User: The target is phosphohistidine phosphatase from Corallincola.

Target sequence: MLIRHGKSSWTLDAIGDLLRPLNSRGYSNLDVMVGRNILRDNTPDHICCSHAVRAYSTALGLCHGLSITIDKLSICPWIYTAAADEFLSRMQSYWGDNELIWLIGHYPTLESLVTQLVPNCSVKMPTLCCVLLEYDETSSVWHLLDADCPKSNFVLSQVSE

Starting binder: SIEKAMKKHGFPSAEELEEFIRELKVLLEKLKKQAKSEGEKEKKNTQHDIRAVEILIRRLEGN

Backbone model:
């Protein structure tokens, strides 16, 4: 499951990008998403989030709203800095006995990752958009299983061929 | 145990982790000051940020 962090603002003076907190819209959208079936029906074995405050606050809010223990939550600084083509190799250490992992990350990297894994899919990932992907070991390809975002008018477009 | 925390969380260096913790502590003080001047709804969101930053600092320091 790929999740873009909640909406944030530049309202605090002299803070770096890593430190930008969620804004009021980010928190209201978080309340919306904790009620959505894509999250409720896909309970994680583990959660990886970037160390950016907006990503950690999103992860913590999801854990509280969905009754997930924060013992399942890891801080993964590479999510903030790595290129999309590094994500699969970086994720190798987290699979083990885990069958479903949530990853809370950033624009544009998460959109790029979806396009790389499912090349016939064009996805737009607004803040708190969730995209559920599954690796099919038989065919060695990734499939997009589901997607949802705070606004119910979310649109996926697929390019044939 | 700054090196242990660096390895556990995958920071590039102990120096980068220490700087990030220092920046988080500055942010925490700014958020606490902000909460004192806000109305109840905005204060609730700022209190969530305070709690999140406090937990994040604690986890990064190895607690």
């Amino acid at each position: 499951m790929l999740i873009r962090h909640g909406k944030s603002s530049w309202t605090l003076d002299a803070i770096g990008d890593l430190l930008r907190p969620l804004n009021s819209r980010g928190y209201s959208n978080l309340d919306v998403m904790v009620g959505r079936n894509i999250l409720r029906d896909n309970t994680p074995d583990h959660i990886c989030c970037s160390h950016a405050v907006r990503a950690y606050s999103t992860a913590l809010g999801l854990c509280h709203g969905l009754s997930i223990t924060i013992d399942k939550l890891s801080i993964c600084p590479w999510i903030y800095t790595a290129a999309a083509d590094e994500f699969l190799s970086r994720m190798q250490s987290y699979w083990g006995d885990n069958e479903l992992i949530w990853l809370i990350g950033h624009y544009p990297t998460l959109e790029s990752l979806v396009t790389q894994l499912v090349p016939n899919c064009s996805v737009k990932m607004p803040t708190l958009c969730c995209v559920l992907l599954e690796y099919d070991e038989t065919s060695s390809v990734w499939h997009l299983l589901d997607a949802d975002c705070p606004k119910s008018n979310f649109v996926l477009s697929q390019v044939s061929e | 145990s700054i090196e242990k925390a660096m390895k556990k969380h995958g920071f590039p260096s102990a120096e980068e982790l220490e700087e990030f913790i220092r920046e988080l502590k500055v942010l925490l003080e700014k958020l606490k000051k902000q909460a004192k001047s806000e109305g109840e709804k905005e204060k609730k969101n700022t209190q969530h940020d305070i709690r999140a930053v406090e937990i994040l600092i604690r986890r990064l320091e190895g607690n």

Expert: Every structure and effect described here comes from computational prediction, and none from measurement.

User: Binder Glu42 grazes target Ser24, Arg59 hydrogen-bonds to the backbone of target Ile70 and Leu73, and binder Leu60 rests on target Ile75. If we make E42K+R59Y+L60M, do we lose affinity?

Expert: Yes, predicted affinity falls sharply, so the starting design remains the baseline. Tyr59 and Met60 both meet target Ile75, but the backbone hydrogen bonds disappear, a plausible cost.

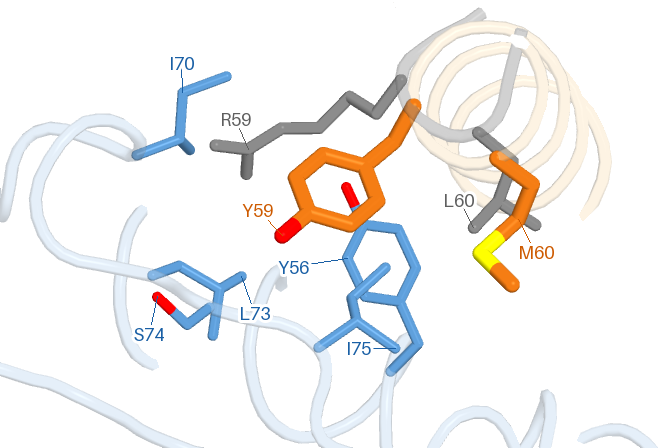
R59Y+L60M near target Ile70, Leu73 and Ile75, with old side chains gray, new ones orange and target residues blue. Here and below, any dashes link polar atoms that lie close in one sampled model; some don't hold up in repeat predictions, and the text doesn't count them.

User: Binder Phe11 lies against target His51 and Pro77, Phe20 against target Leu18, Leu19 and His51, and Lys30 reaches target Asp13 and Ile15. Does F11I+F20N+K30V render the binder less effective?

Expert: Yes, far less effective in the prediction, with no reliable placement. Removing both aromatic rings and the lysine's reach may strip away too much contact.

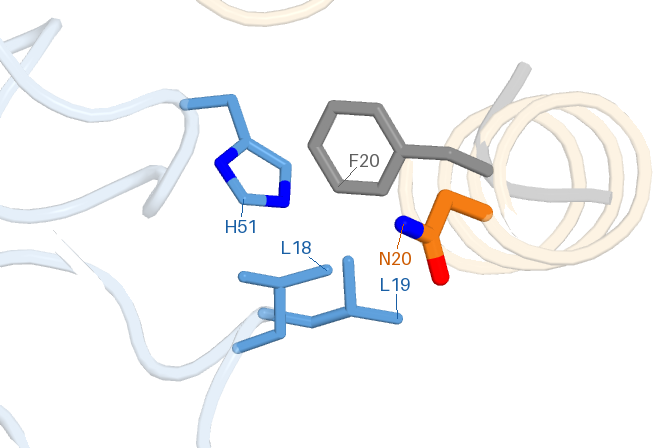
F20N beside target Leu18, Leu19 and His51.

User: Binder Glu18 has no stable partner, Leu56 touches target Tyr56 and Ile75, and Arg59 bonds to the target backbone. Does E18A+L56Q+R59Q weaken or strengthen the association?

Expert: It is predicted to strengthen it, and this mutant becomes the baseline. Gln56 hydrogen-bonds to the backbone of target His51. Gln59 bonds to target Tyr56 and the Leu73 backbone while touching Ile75. Amides probably suit this patch because they both donate and accept hydrogen bonds, though no swap is tested alone.

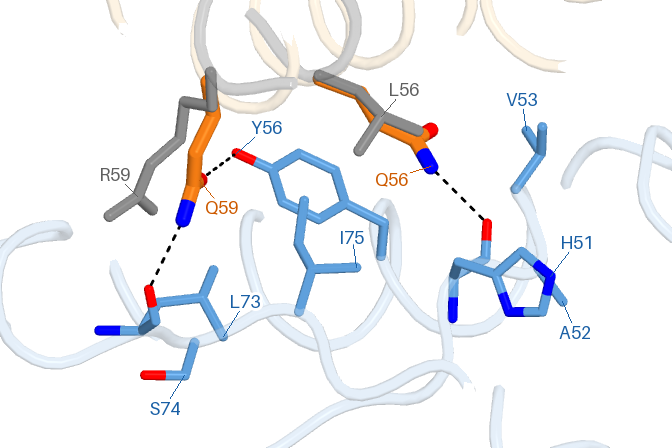
L56Q+R59Q among target His51, Tyr56, Leu73 and Ile75.

User: Binder Leu27 sits against target Leu19 and Val53, Lys30 now against target Leu12, and binder Leu60 against target Ile75. Does L27K+K30R+L60F cost affinity?

Expert: Yes, predicted affinity plunges, and the pose is uncertain. Putting lysine's charge against a hydrophobic patch is one likely cause.

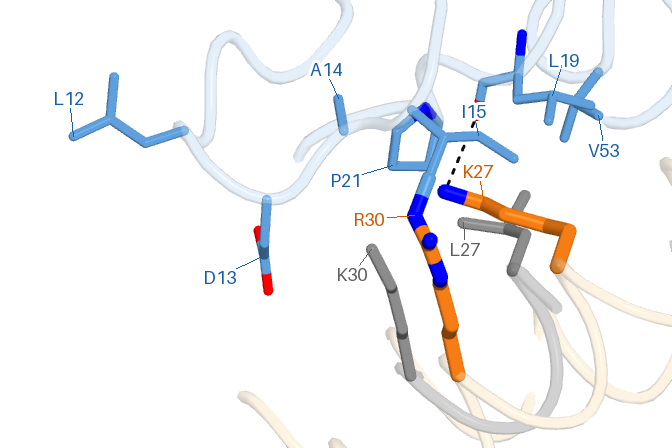
L27K+K30R near target Leu12, Leu19 and Val53.

User: Binder Ala14 and Val26 make no lasting target contact, while Asp49 touches target Pro21 and hydrogen-bonds to target Tyr27. Is the binder less effective with A14V+V26A+D49S?

Expert: No, it is predicted to be more effective, and becomes the new baseline. Ser49 keeps the side-chain and backbone bonds to target Tyr27. A small neutral hydroxyl may be easier to bury than a carboxylate, although Val14 and Ala26 could contribute from outside the interface.

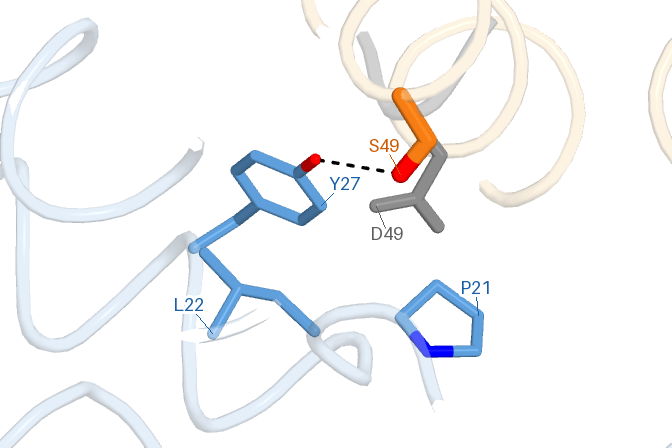
D49S beside target Pro21 and Tyr27.

User: Binder Phe20 touches target Leu18 and His51, and Gln56 and Gln59 bond to the target backbone. Does F20Y+Q56M+Q59R weaken or strengthen binding?

Expert: Neither, by prediction, so the baseline stays. Met56 trades its hydrogen bond for packing against target His51, Val53 and Tyr56. Tyr20 now bonds to that histidine's backbone, and Arg59 to the backbone of target Ile70 and Leu73, so gains may offset losses.

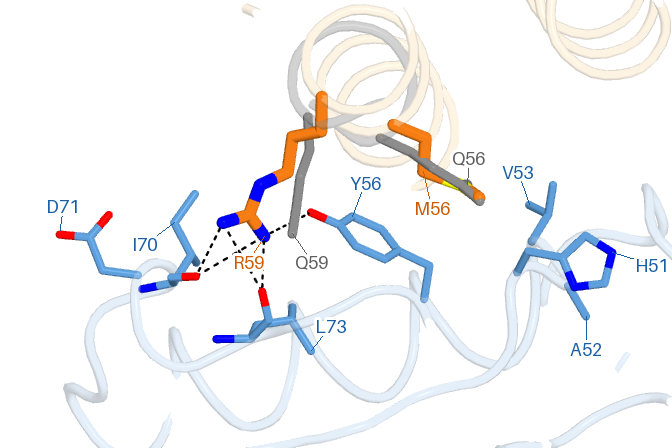
Q56M+Q59R near target His51, Tyr56, Ile70 and Leu73.

User: Binder Gln34 brushes target Leu12, His48 leans on target Tyr27, and Ile55 on target Tyr56 and Leu60. If we make Q34L+H48F+I55T, do we lose affinity?

Expert: No, predicted affinity is kept, without a gain to carry forward. Phe48 extends to target Leu60 and Gly61. Thr55 retains isoleucine's partners, perhaps because it shares the branched shape.

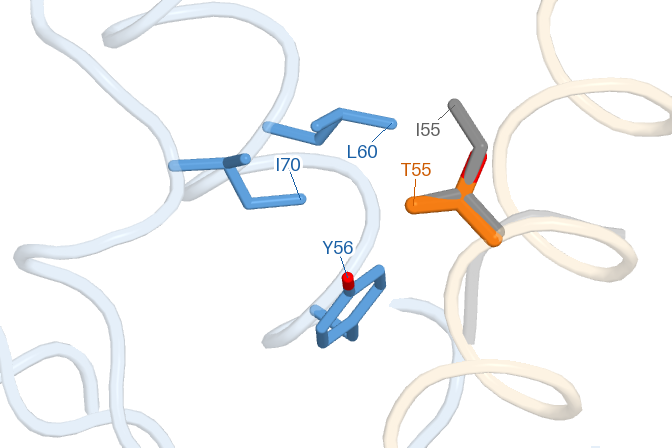
I55T beside target Tyr56 and Leu60.

User: Binder Phe20 meets target Leu18 and His51, Lys30 bonds to the target's Asp13 backbone, and binder Leu60 covers target Ile75. Does F20L+K30I+L60D make the binder less effective?

Expert: Yes, much less in the model, which finds no convincing pose. Isoleucine cannot supply lysine's hydrogen bond, and aspartate is probably a poor neighbor for target Ile75.

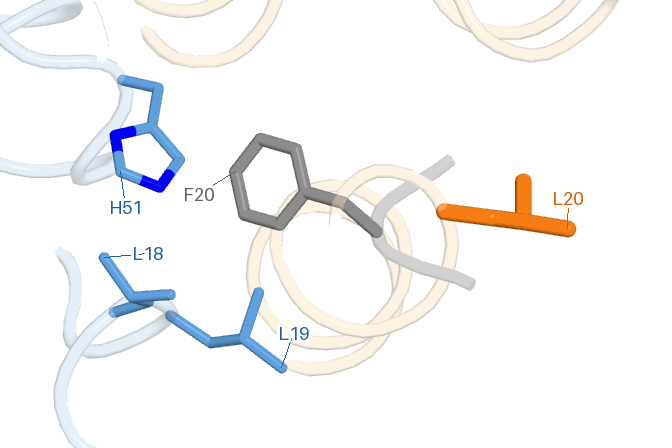
F20L, laid onto the baseline pose, near target Leu18, Leu19 and His51.

User: Binder Glu23 rests on target Leu19, Gln34 skims target Leu12, and Ala52 faces target Ser57. Does E23Y+Q34H+A52R weaken or strengthen the association?

Expert: It weakens the predicted association greatly, leaving the placement unresolved. Arginine may simply not fit where alanine sits.

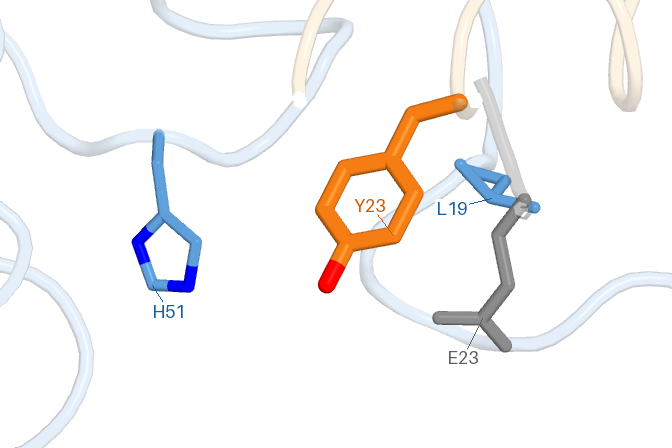
E23Y near target Leu19 and His51.

User: Binder Phe11 contacts target His51 and Pro77, Glu23 contacts target Leu19, and Ser49 bonds to target Tyr27. With F11Y+E23K+S49E, do we lose affinity?

Expert: Yes, a large loss is predicted, with no trustworthy pose. Glutamate may be too long for serine's site, but the added hydroxyl at 11 or charge reversal at 23 could also matter.

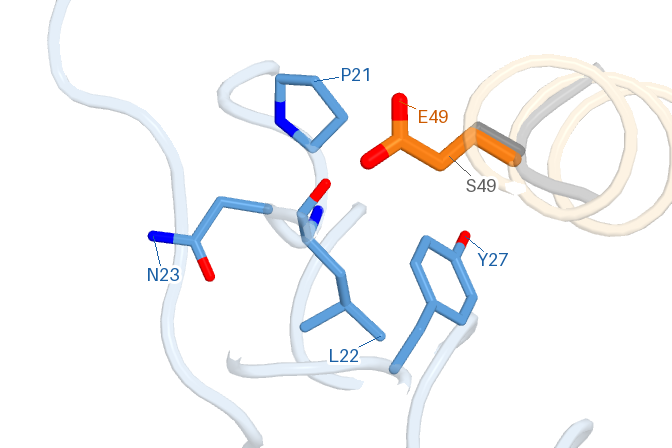
S49E, laid onto the baseline pose, near target Pro21 and Tyr27.

User: Binder Lys4 has no regular target partner, Gln34 grazes target Leu12, and Gln56 engages target His51 and Tyr56. Does K4A+Q34L+Q56Y render the binder less effective?

Expert: Yes, it is predicted to be less effective. The new tyrosine still bonds to the target's His51 backbone, but binder Ala52 loses target Ser57 and Gln59 loses its bond to target Leu73. The ring may push its helix out of position.

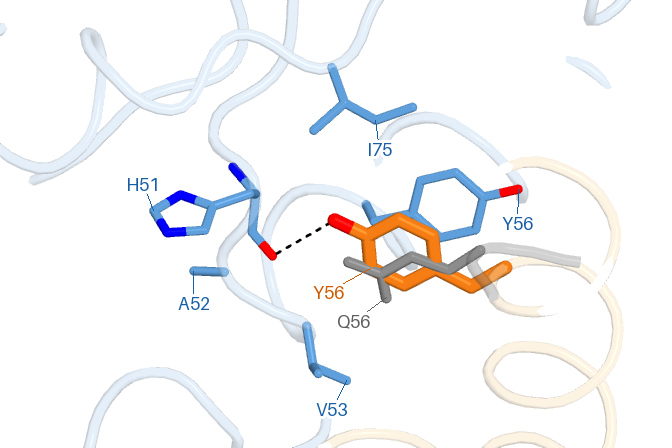
Q56Y among target His51, Tyr56 and Ile75.

User: Binder Phe11 and Phe20 both touch target His51, and Ile55 lies on target Tyr56 and Leu60. Does F11R+F20M+I55N weaken or strengthen binding?

Expert: Predicted binding is much weaker, and the binder shifts. Arg11 finds no stable partner and Met20 misses target Leu18, while Asn55 keeps its neighbors. Losing the ring at 11 is a reasonable suspect.

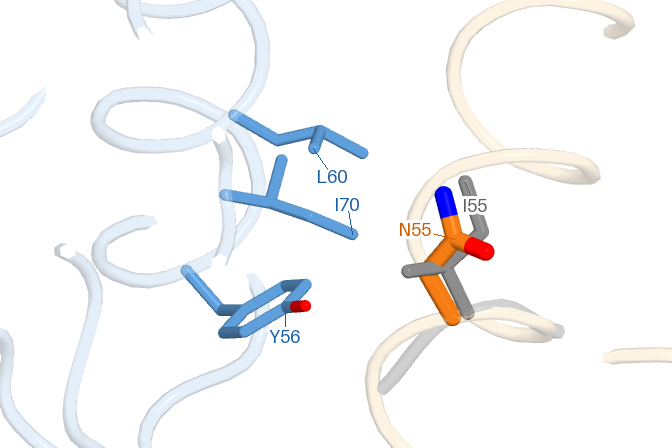
I55N beside target Tyr56 and Leu60.

User: Binder Phe20 touches target Leu18 and His51, Lys44 has no steady partner, and His48 meets target Tyr27. If we make F20E+K44R+H48R, does affinity drop?

Expert: No, predicted affinity holds, and the baseline is unchanged. Glu20 retains only target His51, while Arg48 stays on target Tyr27 and adds a salt bridge to target Asp31. That may compensate, or the ring at 20 may be dispensable.

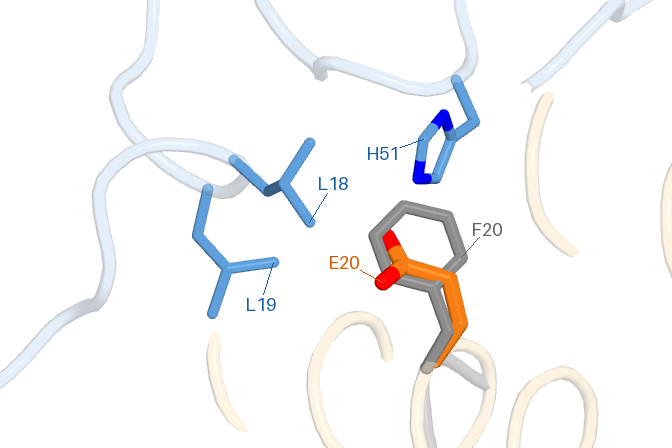
F20E near target Leu18, Leu19 and His51.

User: Binder Leu24 brushes target Leu19 and Val53, Ala52 faces target Ser57, and Gln56 bonds to the target's His51 backbone. Is L24V+A52L+Q56M less effective?

Expert: Yes, the model rates it less effective. Leu52 reaches target Tyr27 and Leu60, but Met56 lacks the hydrogen bond and Ser49 loses its backbone bond to target Tyr27. Since methionine at 56 was tolerated earlier, crowding at 52 seems likelier.

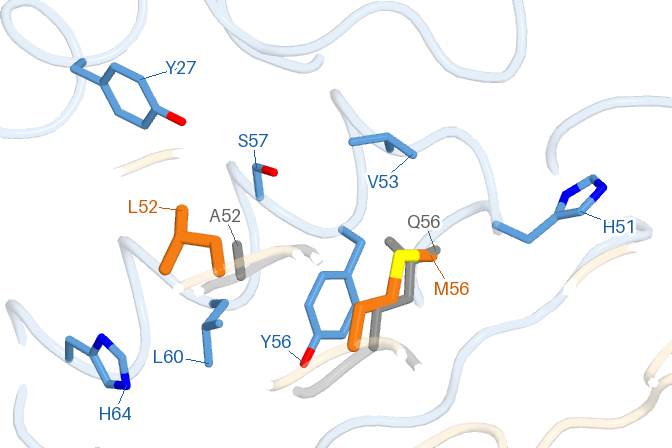
A52L+Q56M near target Tyr27, His51, Tyr56 and Ser57.

User: Binder Leu27 contacts target Leu19 and Val53, Gln34 skims target Leu12, and Ile55 contacts target Tyr56 and Leu60. Does L27S+Q34N+I55R weaken or strengthen the association?

Expert: It is expected to weaken it greatly. Arg55 keeps the same partners, but Ser27 hardly reaches the target and binder Lys30 loses its bond to target Asp13. Serine probably leaves the hydrophobic patch underfilled.

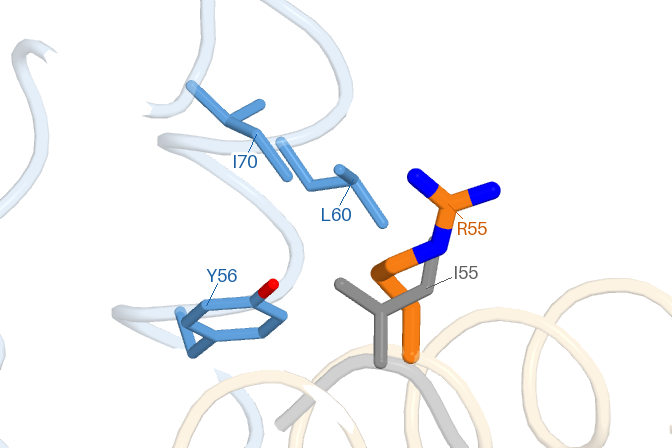
I55R beside target Tyr56 and Leu60.

User: Binder Gly10 grazes target Pro77, Glu23 rests on target Leu19, and Leu31 grazes target Leu12. Does G10F+E23S+L31Y cost affinity?

Expert: Yes, predicted affinity falls steeply. Phe10 reaches target Cys76 and Tyr94, and Tyr31 reaches target Pro21, but the pose moves and binder Ser23, Leu27 and Lys30 all lose contacts. The new rings may pull the binder off its original seat.

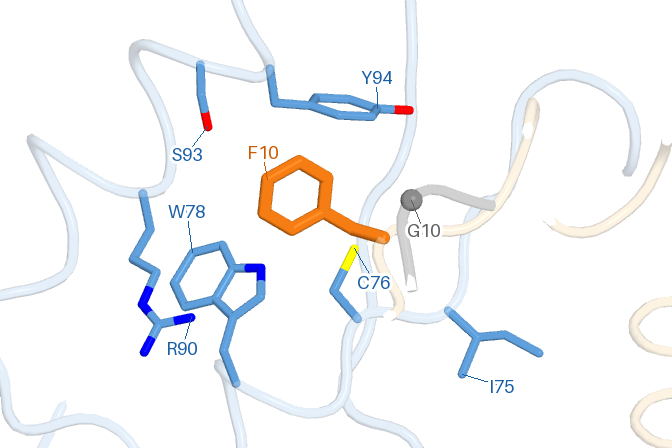
G10F near target Ile75, Cys76 and Tyr94, with the old binder laid onto the new pose.

User: Binder Leu27 meets target Leu19 and Val53, while Asn45 touches target Tyr27 and Ser49 bonds to it. Does L27Y+N45D+S49A render the binder less effective?

Expert: Yes, far less, according to the prediction. The new tyrosine trades target Val53 for Ile15, Asp45 moves to target Ser24, and Ala49 loses contact. A loosened grip on target Tyr27 probably contributes.

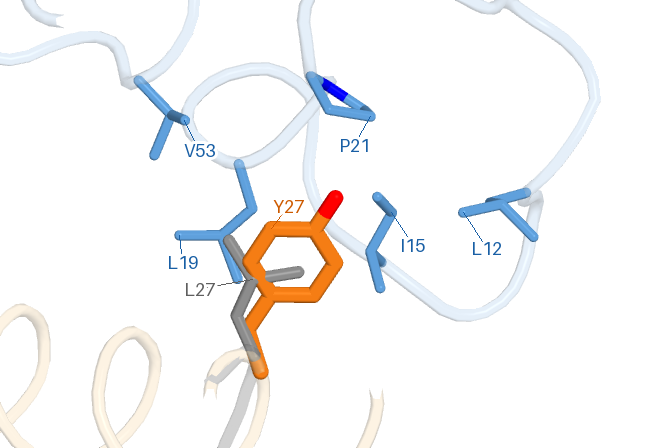
L27Y near target Ile15, Leu19 and Val53.

User: Binder Lys30 bonds to the target's Asp13 backbone, Leu31 brushes target Leu12, and Asn45 touches target Tyr27. Does K30F+L31V+N45Q weaken or strengthen binding?

Expert: It weakens predicted binding considerably. Phe30 lies against target Leu12 without the hydrogen bond, and Gln45 leaves target Tyr27 for Ser24. Either loss could be responsible.

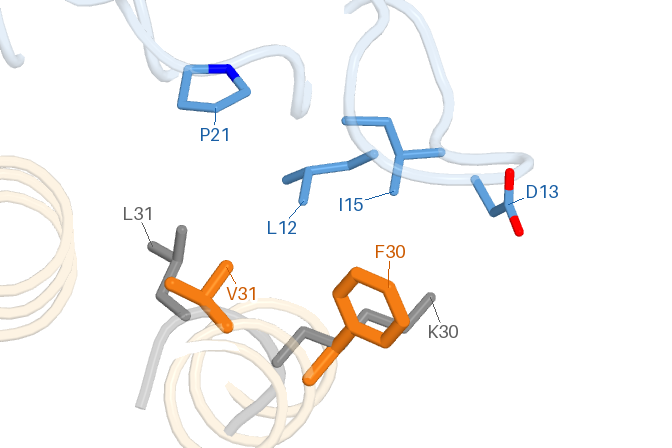
K30F+L31V near target Leu12, Asp13 and Ile15.

User: Binder Leu24 skims target Leu19 and Val53, Ala52 faces target Ser57, and Ile55 lies on target Tyr56 and Leu60. If we make L24E+A52K+I55Y, do we lose affinity?

Expert: Yes, the predicted loss is large, and no dependable pose emerges. Bigger side chains at 52 and 55 plausibly collide with the target helix.

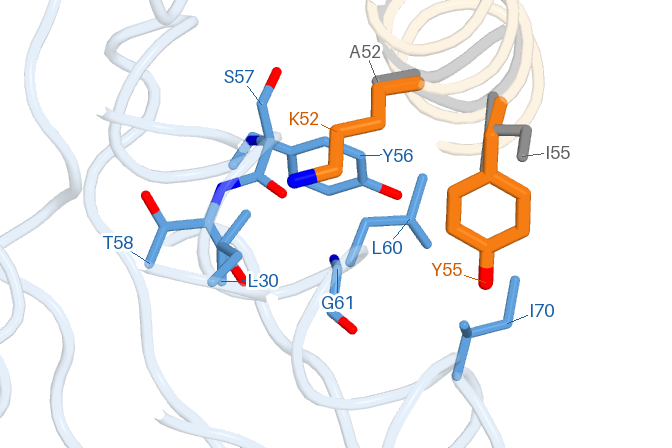
A52K+I55Y, laid onto the baseline pose, near target Tyr56, Ser57 and Leu60.

User: Which design comes out best, and what does this target want?

Expert: The best is the standing baseline, A14V+E18A+V26A+D49S+L56Q+R59Q, which has a confidently modelled interface and is predicted to bind better than the start.

Final binder: SIEKAMKKHGFPSVEELAEFIRELKALLEKLKKQAKSEGEKEKKNTQHSIRAVEIQIRQLEGN

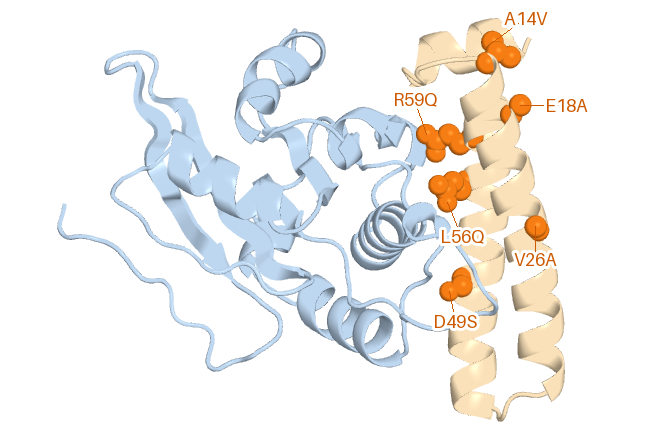
The final complex, with the target pale blue, the binder pale orange and side chains that differ from the start as orange spheres.

Because swaps come in groups, each preference is an inference. On the binder's third helix, the predictions favor Asn45 and a small hydrogen-bonding Ser49 against target Tyr27, a tiny Ala52 facing target Ser57, and glutamines at 56 and 59 to reach the backbone of target His51 and Leu73. They also favor a compact, branched residue at 55 and leucine at 60 over target Ile75.

Elsewhere they favor binder Phe11 against target His51 and Pro77, Glu23 on target Leu19, Leu27 on target Leu19 and Val53, and Lys30 reaching the target's Asp13 backbone. Binder positions 20 and 48 look more flexible, accepting aromatic or charged side chains in some combinations.

The predictions argue against bulk at binder position 52, a ring at 56, charge facing the hydrophobic patches, and new contacts that displace the existing ones.